Engineer: A histidine at the end of an exposed strand marks our site on the target, a carbohydrate kinase PfkB domain-containing protein from Candidatus Nitrosotalea sp. TS.

The target sequence is: MALAAISDAEHTKKLVLELAKKIPVTIDLHTASGSYWSNGSEVEFAKSFQVEPVIATGAGDVWDAANIMGYLANLSTQERLIFANGASALYIKNTQGSPPTLRQVLSFVAKN

The starting 88-residue minibinder is: MTEEQRAELRELRRRYAEILRARGLEPPPPPAHPILIIDLEPRGGGLVARRLFTDRDGFTAPIDPVTAESAEELIERVVDRVLAFLRR

Predicted starting complex, target first:
């Protein structure tokens, strides 16, 4: 397979689609450049917010937690991916290294 | 999941639903299928799938990371790991 690593969205869309065809579950896939959803027939993509990084350790954990919160809150796929991207972006730009609050994430996403 | 986390999830659901309805939108139903969540990171010339979840009794059942040196190998290893996990 000539898929580049996570170097661009088109290669990553093919990767997540192939995974979702082979696994009988829907897939949310997160990379530094964006996040993806697939059910094996469709792919949705949400680009990461551009921020100046301060801390990177734990960004995936924050993204995962925010995504699960969005899922349990019945957000649409696009809205859930954007919400989780926003939470991760706020985390990596935060000089104190703490996870953002729900209010902070909603405010950030609404402005950007 | 802690009680504090559960409380935050309930509040997120309420606030987001209010925002959608204020914009004339209907909140969508929960997904009908379990969600597999993957953090994909480059590592040298290869890839790491760092976090894998399944829907067993919640959305926080961790699965060990998967490492591969190509996209083809990653797909094979992730598929094998998840299918084995789902059979448990």

Analyst: Every gain, loss or lack of change we discuss is a computed estimate, as is every structure, and none is measured. Each variant makes swaps in the incumbent, the best binder so far.

Engineer: What does E72W do? Glu72, on the binder's second helix, has no stable contact with the target.

Analyst: It is predicted to impair binding, so the starting design stays. The variant has no reliable bound structure, which leaves the cause unclear.

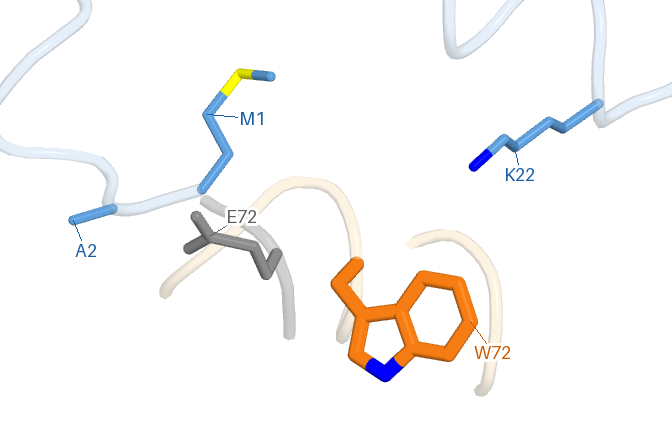
E72W is shown near target Met1, Ala2 and Lys22, with the old side chain gray, the new one orange and target residues blue. In every panel, a dashed line is a polar contact in that particular model; the text counts only contacts that most of the models share.

Engineer: And D39N? Asp39, on the binder's first strand, hydrogen-bonds to that histidine, target His30, and lies near target Asp64.

Analyst: This swap is predicted to improve binding and joins the incumbent. Asn39 keeps the bond to His30, adds one to Asp64 and rests against target Gly60. The neutral amide probably replaces repulsion between two carboxylates with a favorable pairing.

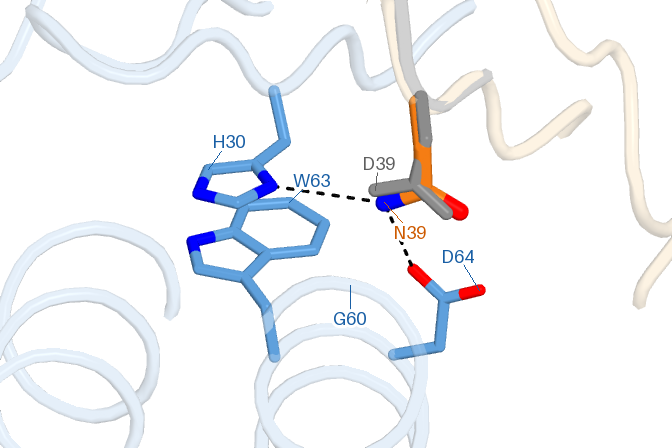
D39N is shown with target His30, Gly60, Trp63 and Asp64.

Engineer: What about I37L, P42E and A71V together? On the first strand, Ile37 contacts target Ile68 and Pro42 grazes target Leu3. Ala71, on the second helix, just reaches target Leu15.

Analyst: The combination is predicted to improve binding, and all three carry forward. Leu37 meets target Trp63, Asp64 and Asn67, Glu42 settles against Leu3, and Val71 makes only glancing contacts. Leucine branches farther from the backbone and may fit that target helix better, though no swap can be credited alone.

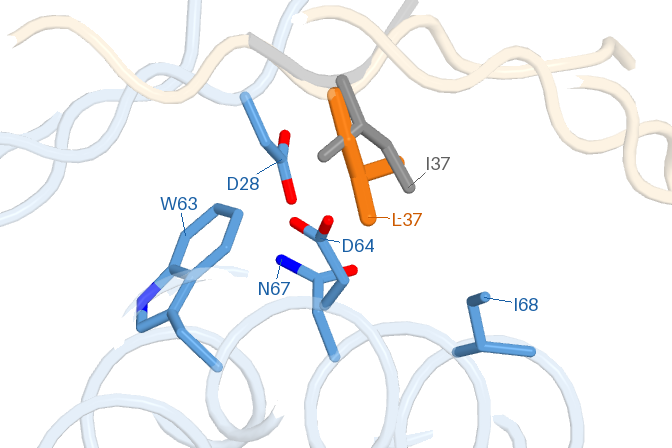
I37L is shown with target Asp28, Trp63, Asp64, Asn67 and Ile68.

Engineer: How do H33E and T54V fare? The binder's loop residue His33 has a backbone hydrogen bond with target Tyr71, and Thr54, on its second strand, lies against target Ile68 and Tyr71.

Analyst: They are predicted to improve binding, giving a new incumbent. Both positions keep those contacts, and binder Leu37 now also reaches target Asp28 and Ile68. Valine trades a hydroxyl for a methyl, which plausibly suits the nonpolar patch, but Glu33 could contribute too.

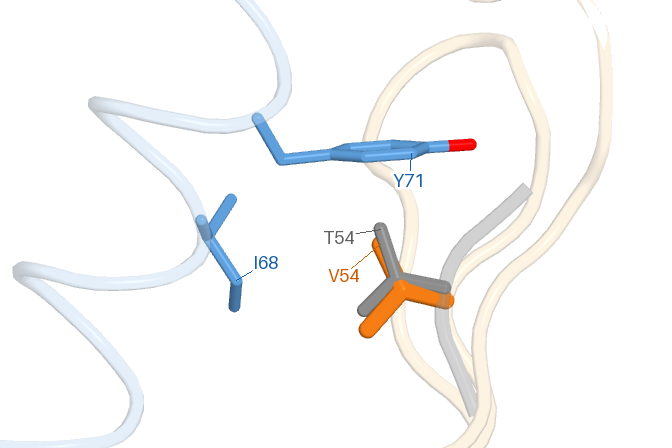
T54V is shown with target Ile68 and Tyr71.

Engineer: Consider I35L, I38H and E42F, all on the first strand. Ile35 touches target Thr26 and Tyr71, and Glu42 touches target Leu3. Ile38 sits against target Ile27 and Leu29 while pairing its backbone with target Asp28 and His30.

Analyst: That variant is predicted to impair binding severely and is dropped. No dependable placement on the target emerges. A polar histidine in a hydrophobic spot is a plausible cause, but the swaps aren't separated.

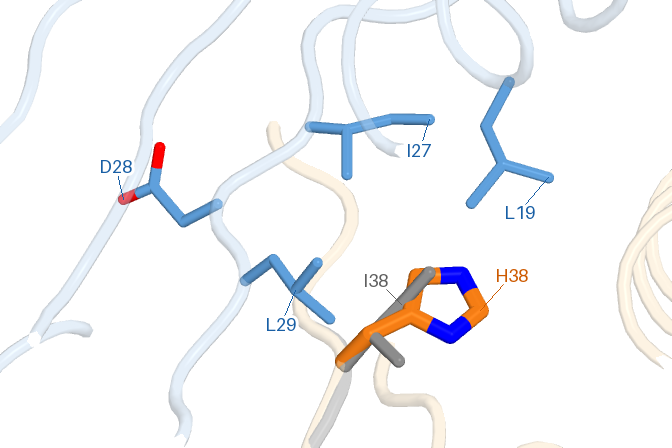
I38H is shown with target Leu19, Ile27, Asp28 and Leu29.

Engineer: What of E33N, I38M and L40K? Binder Glu33 bonds to target Tyr71, and Ile38 sits as before. Leu40, also on the first strand, contacts target Ile6, Leu29 and Thr31 and pairs with the His30 backbone.

Analyst: These are predicted to impair binding greatly, so the incumbent holds. Asn33 loses the Tyr71 bond, while Met38 keeps its partners and adds target Leu19. Lys40 retains the backbone pairing but leaves Ile6 and Leu29. Placing a charge at that greasy patch may be part of the cost.

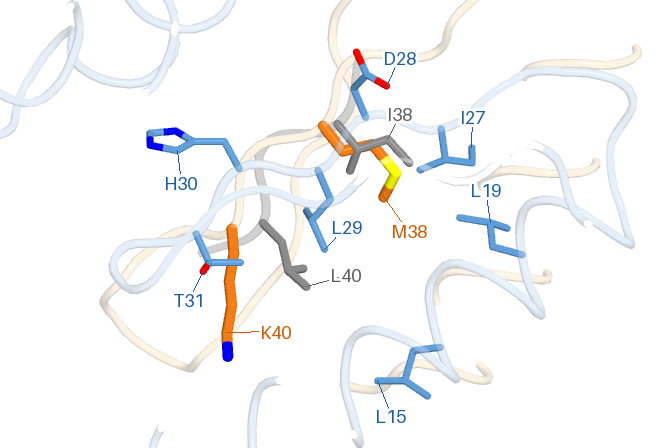
I38M and L40K are shown with target Leu19, Ile27, Leu29, His30 and Thr31.

Engineer: And Y16D? In the incumbent, Tyr16 on the first helix makes no lasting target contact.

Analyst: It is predicted to improve binding and is kept. Asp16 makes no lasting contact either, so the contacts don't explain the gain.

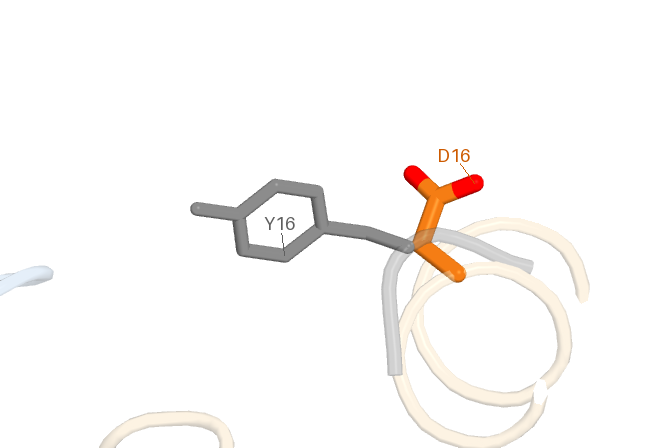
Y16D is shown with the old binder laid onto the new pose and no target residue close enough to draw.

Engineer: What happens with I35A, where the binder's isoleucine leans on target Thr26 and Tyr71?

Analyst: Shortening it is predicted to impair binding, and Ile35 stays. Alanine only brushes target Val25 and Thr26, and binder Val54 also loses Tyr71. The larger side chain seems to support the packing around that tyrosine.

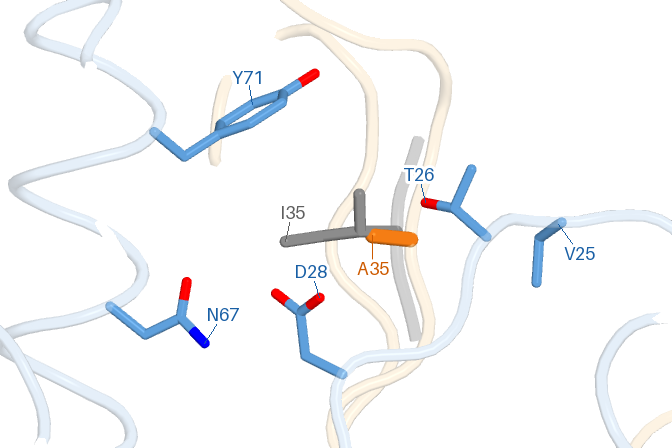
I35A is shown with target Val25, Thr26, Asp28, Asn67 and Tyr71.

Engineer: How about V82A? Val82, on the binder's second helix, touches target Ile23.

Analyst: Binding is predicted to stay about the same, so the incumbent is unchanged. Ala82 still reaches Ile23, and binder Leu36 now does too, perhaps making up for the lost bulk.

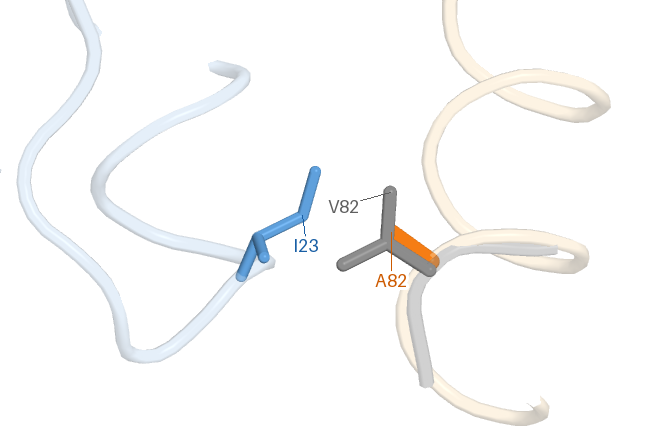
V82A is shown with target Ile23.

Engineer: Suppose P34A accompanies I35A. The binder's loop residue Pro34 skims target Val25, Thr26 and Tyr71, and Ile35 rests on the latter two.

Analyst: The pair is predicted to impair binding and is set aside. Ala34 gains contact with Val25 and a backbone bond to Thr26, but Ala35 again gives up Tyr71. The added bond apparently cannot repay the missing packing.

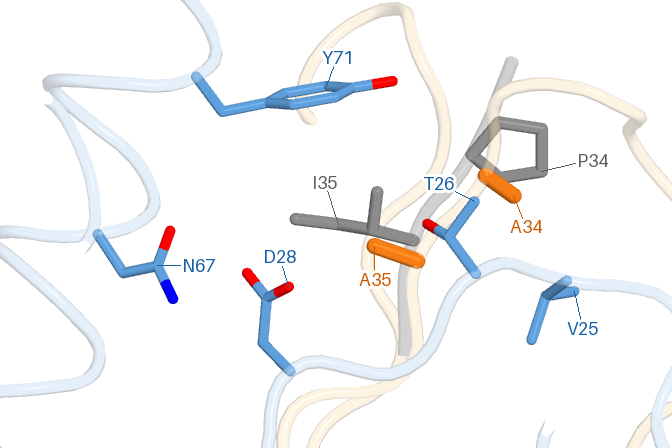
P34A and I35A are shown with target Val25, Thr26, Asp28, Asn67 and Tyr71.

Engineer: What about L36N? Leu36, on the first strand, pairs its backbone with target Thr26 and Asp28 and lies against target Ile27.

Analyst: This one swap is predicted to impair binding sharply, so leucine remains. Asn36 touches only target Val25, and the backbone bonds are gone. Although those bonds use no side-chain atoms, the hydrophobic side chain probably holds the strand where they can form.

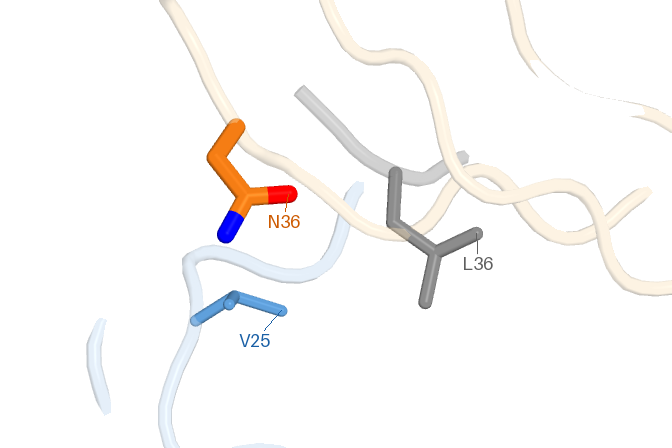
L36N is shown with target Val25, the old binder laid onto the new pose.

Engineer: Take L37V, I38H and G58A. Leu37 contacts target Asp28, Trp63, Asp64, Asn67 and Ile68, and Ile38 covers target Ile27 and Leu29. Gly58, on the binder's third strand, grazes target Ile68 and Leu72.

Analyst: Together they are predicted to impair binding heavily, and none is kept. There is no trustworthy bound arrangement to inspect. Both variants with His38 end this way, which casts suspicion on it without isolating it.

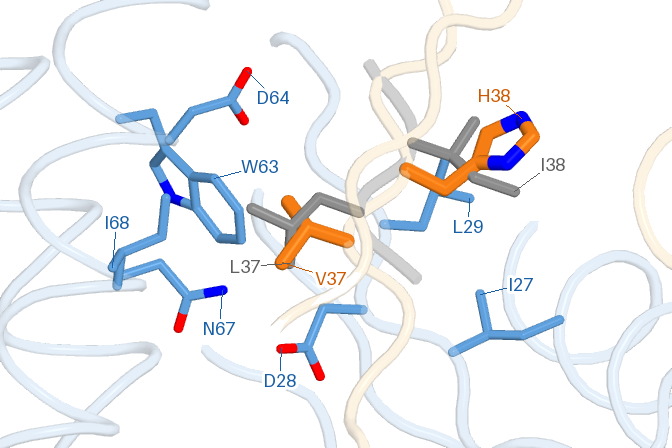
L37V and I38H are shown with target Ile27, Leu29, Trp63, Asp64, Asn67 and Ile68.

Engineer: And I35V, I38F and V71I? The binder's two isoleucines sit as before, while its Val71 lightly touches target Ala5 and Leu15.

Analyst: The set is predicted to impair binding by a wide margin, leaving the incumbent in place. Val35 keeps target Tyr71 but loses Thr26, and Ile71 rests on Leu15. Phe38 keeps its backbone bonds and target Leu29, but trades target Ile27 for Leu19. The ring may be too bulky there, though the smaller Val35 could also matter.

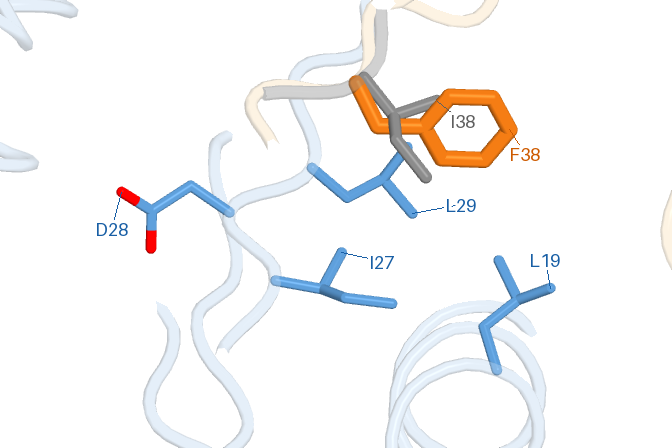
I38F is shown with target Leu19, Ile27, Asp28 and Leu29.

Engineer: What does R51M do? Arg51, on the second strand, forms salt bridges with target Asp61 and Asp64 in the starting design, but has no persistent contact in the incumbent.

Analyst: Methionine is predicted to improve binding and enters the incumbent. It has no persistent target partner either, so the contacts offer no reason.

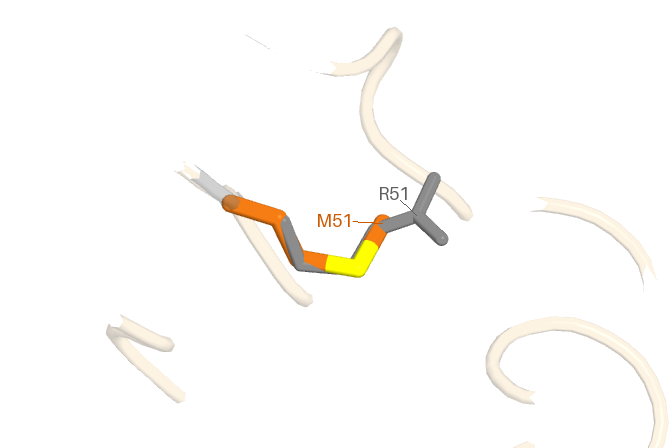
R51M is shown with no target residue close enough to draw.

Engineer: How about E33S with E42F? Binder Glu33 now hydrogen-bonds to target Thr26 as well as Tyr71, and Glu42 touches target Leu3 and Ile6.

Analyst: They are predicted to leave binding essentially unchanged and aren't adopted. Ser33 keeps only the Tyr71 bond, while Phe42 adds target Ala2. The effects may be small or may cancel.

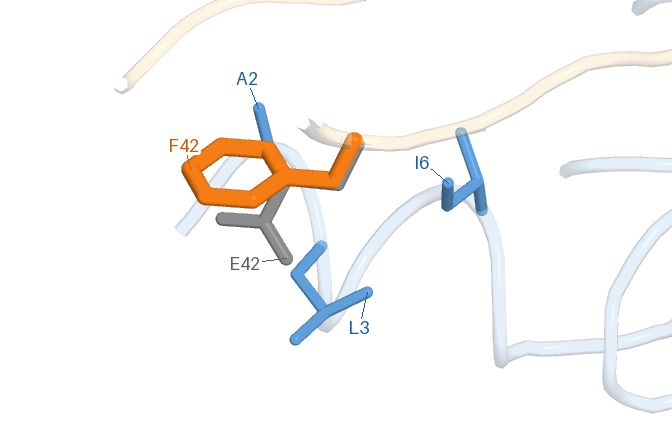
E42F is shown with target Ala2, Leu3 and Ile6.

Engineer: And P29R with L47F? Pro29, in the binder's loop, brushes target Leu72 and Asn74. Leu47, on its second strand, contacts target Ala2 and Ile6.

Analyst: Little change in binding is predicted, so the incumbent stands. Arg29 finds no regular partner, and Phe47 keeps Ile6 but loses Ala2. These positions appear fairly tolerant.

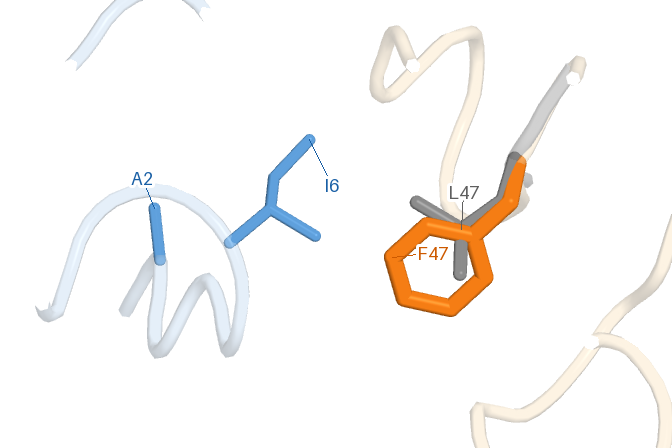
L47F is shown with target Ala2 and Ile6.

Engineer: Which design comes out best overall?

Analyst: The one carrying Y16D, H33E, I37L, D39N, P42E, R51M, T54V and A71V. Together these are predicted to improve binding greatly over the start, with a confidently modelled interface.

Its sequence is: MTEEQRAELRELRRRDAEILRARGLEPPPPPAEPILLINLEERGGGLVARMLFVDRDGFTAPIDPVTAESVEELIERVVDRVLAFLRR

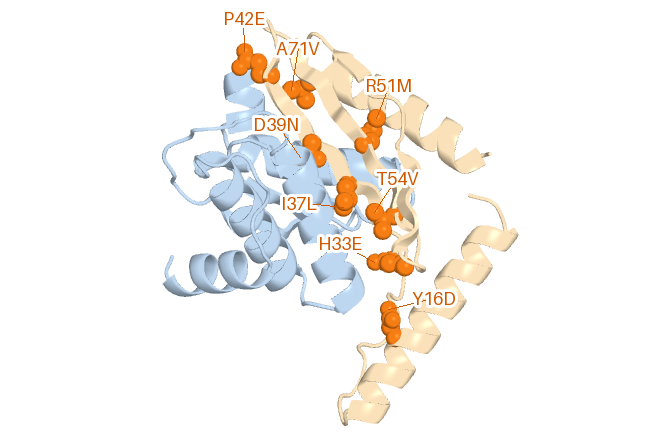
The final complex is shown with the target pale blue, the binder pale orange and the side chains that differ from the start as orange spheres.

Engineer: So what does this target want from a binder?

Analyst: The predictions favor a strand that pairs with the backbone of target Thr26, Asp28 and His30 and carries aliphatic side chains on both faces. On one face, binder Leu36, Ile38 and Leu40 cover target Ile27 and Leu29. On the other, binder Ile35 and Leu37, joined by Val54, meet the target helix from Trp63 to Tyr71. At binder position 39, a neutral amide is favored between target His30 and Asp64. The binder's Ile75, Val78, Val79, Val82 and Leu86 extend the nonpolar contact, with alanine tolerated at 82.

The predictions disfavor an acid at binder position 39, alanine at 35 and a polar side chain such as asparagine at 36. They also advise against replacing Ile38 or putting a charge at 40, although that evidence comes only from combined swaps.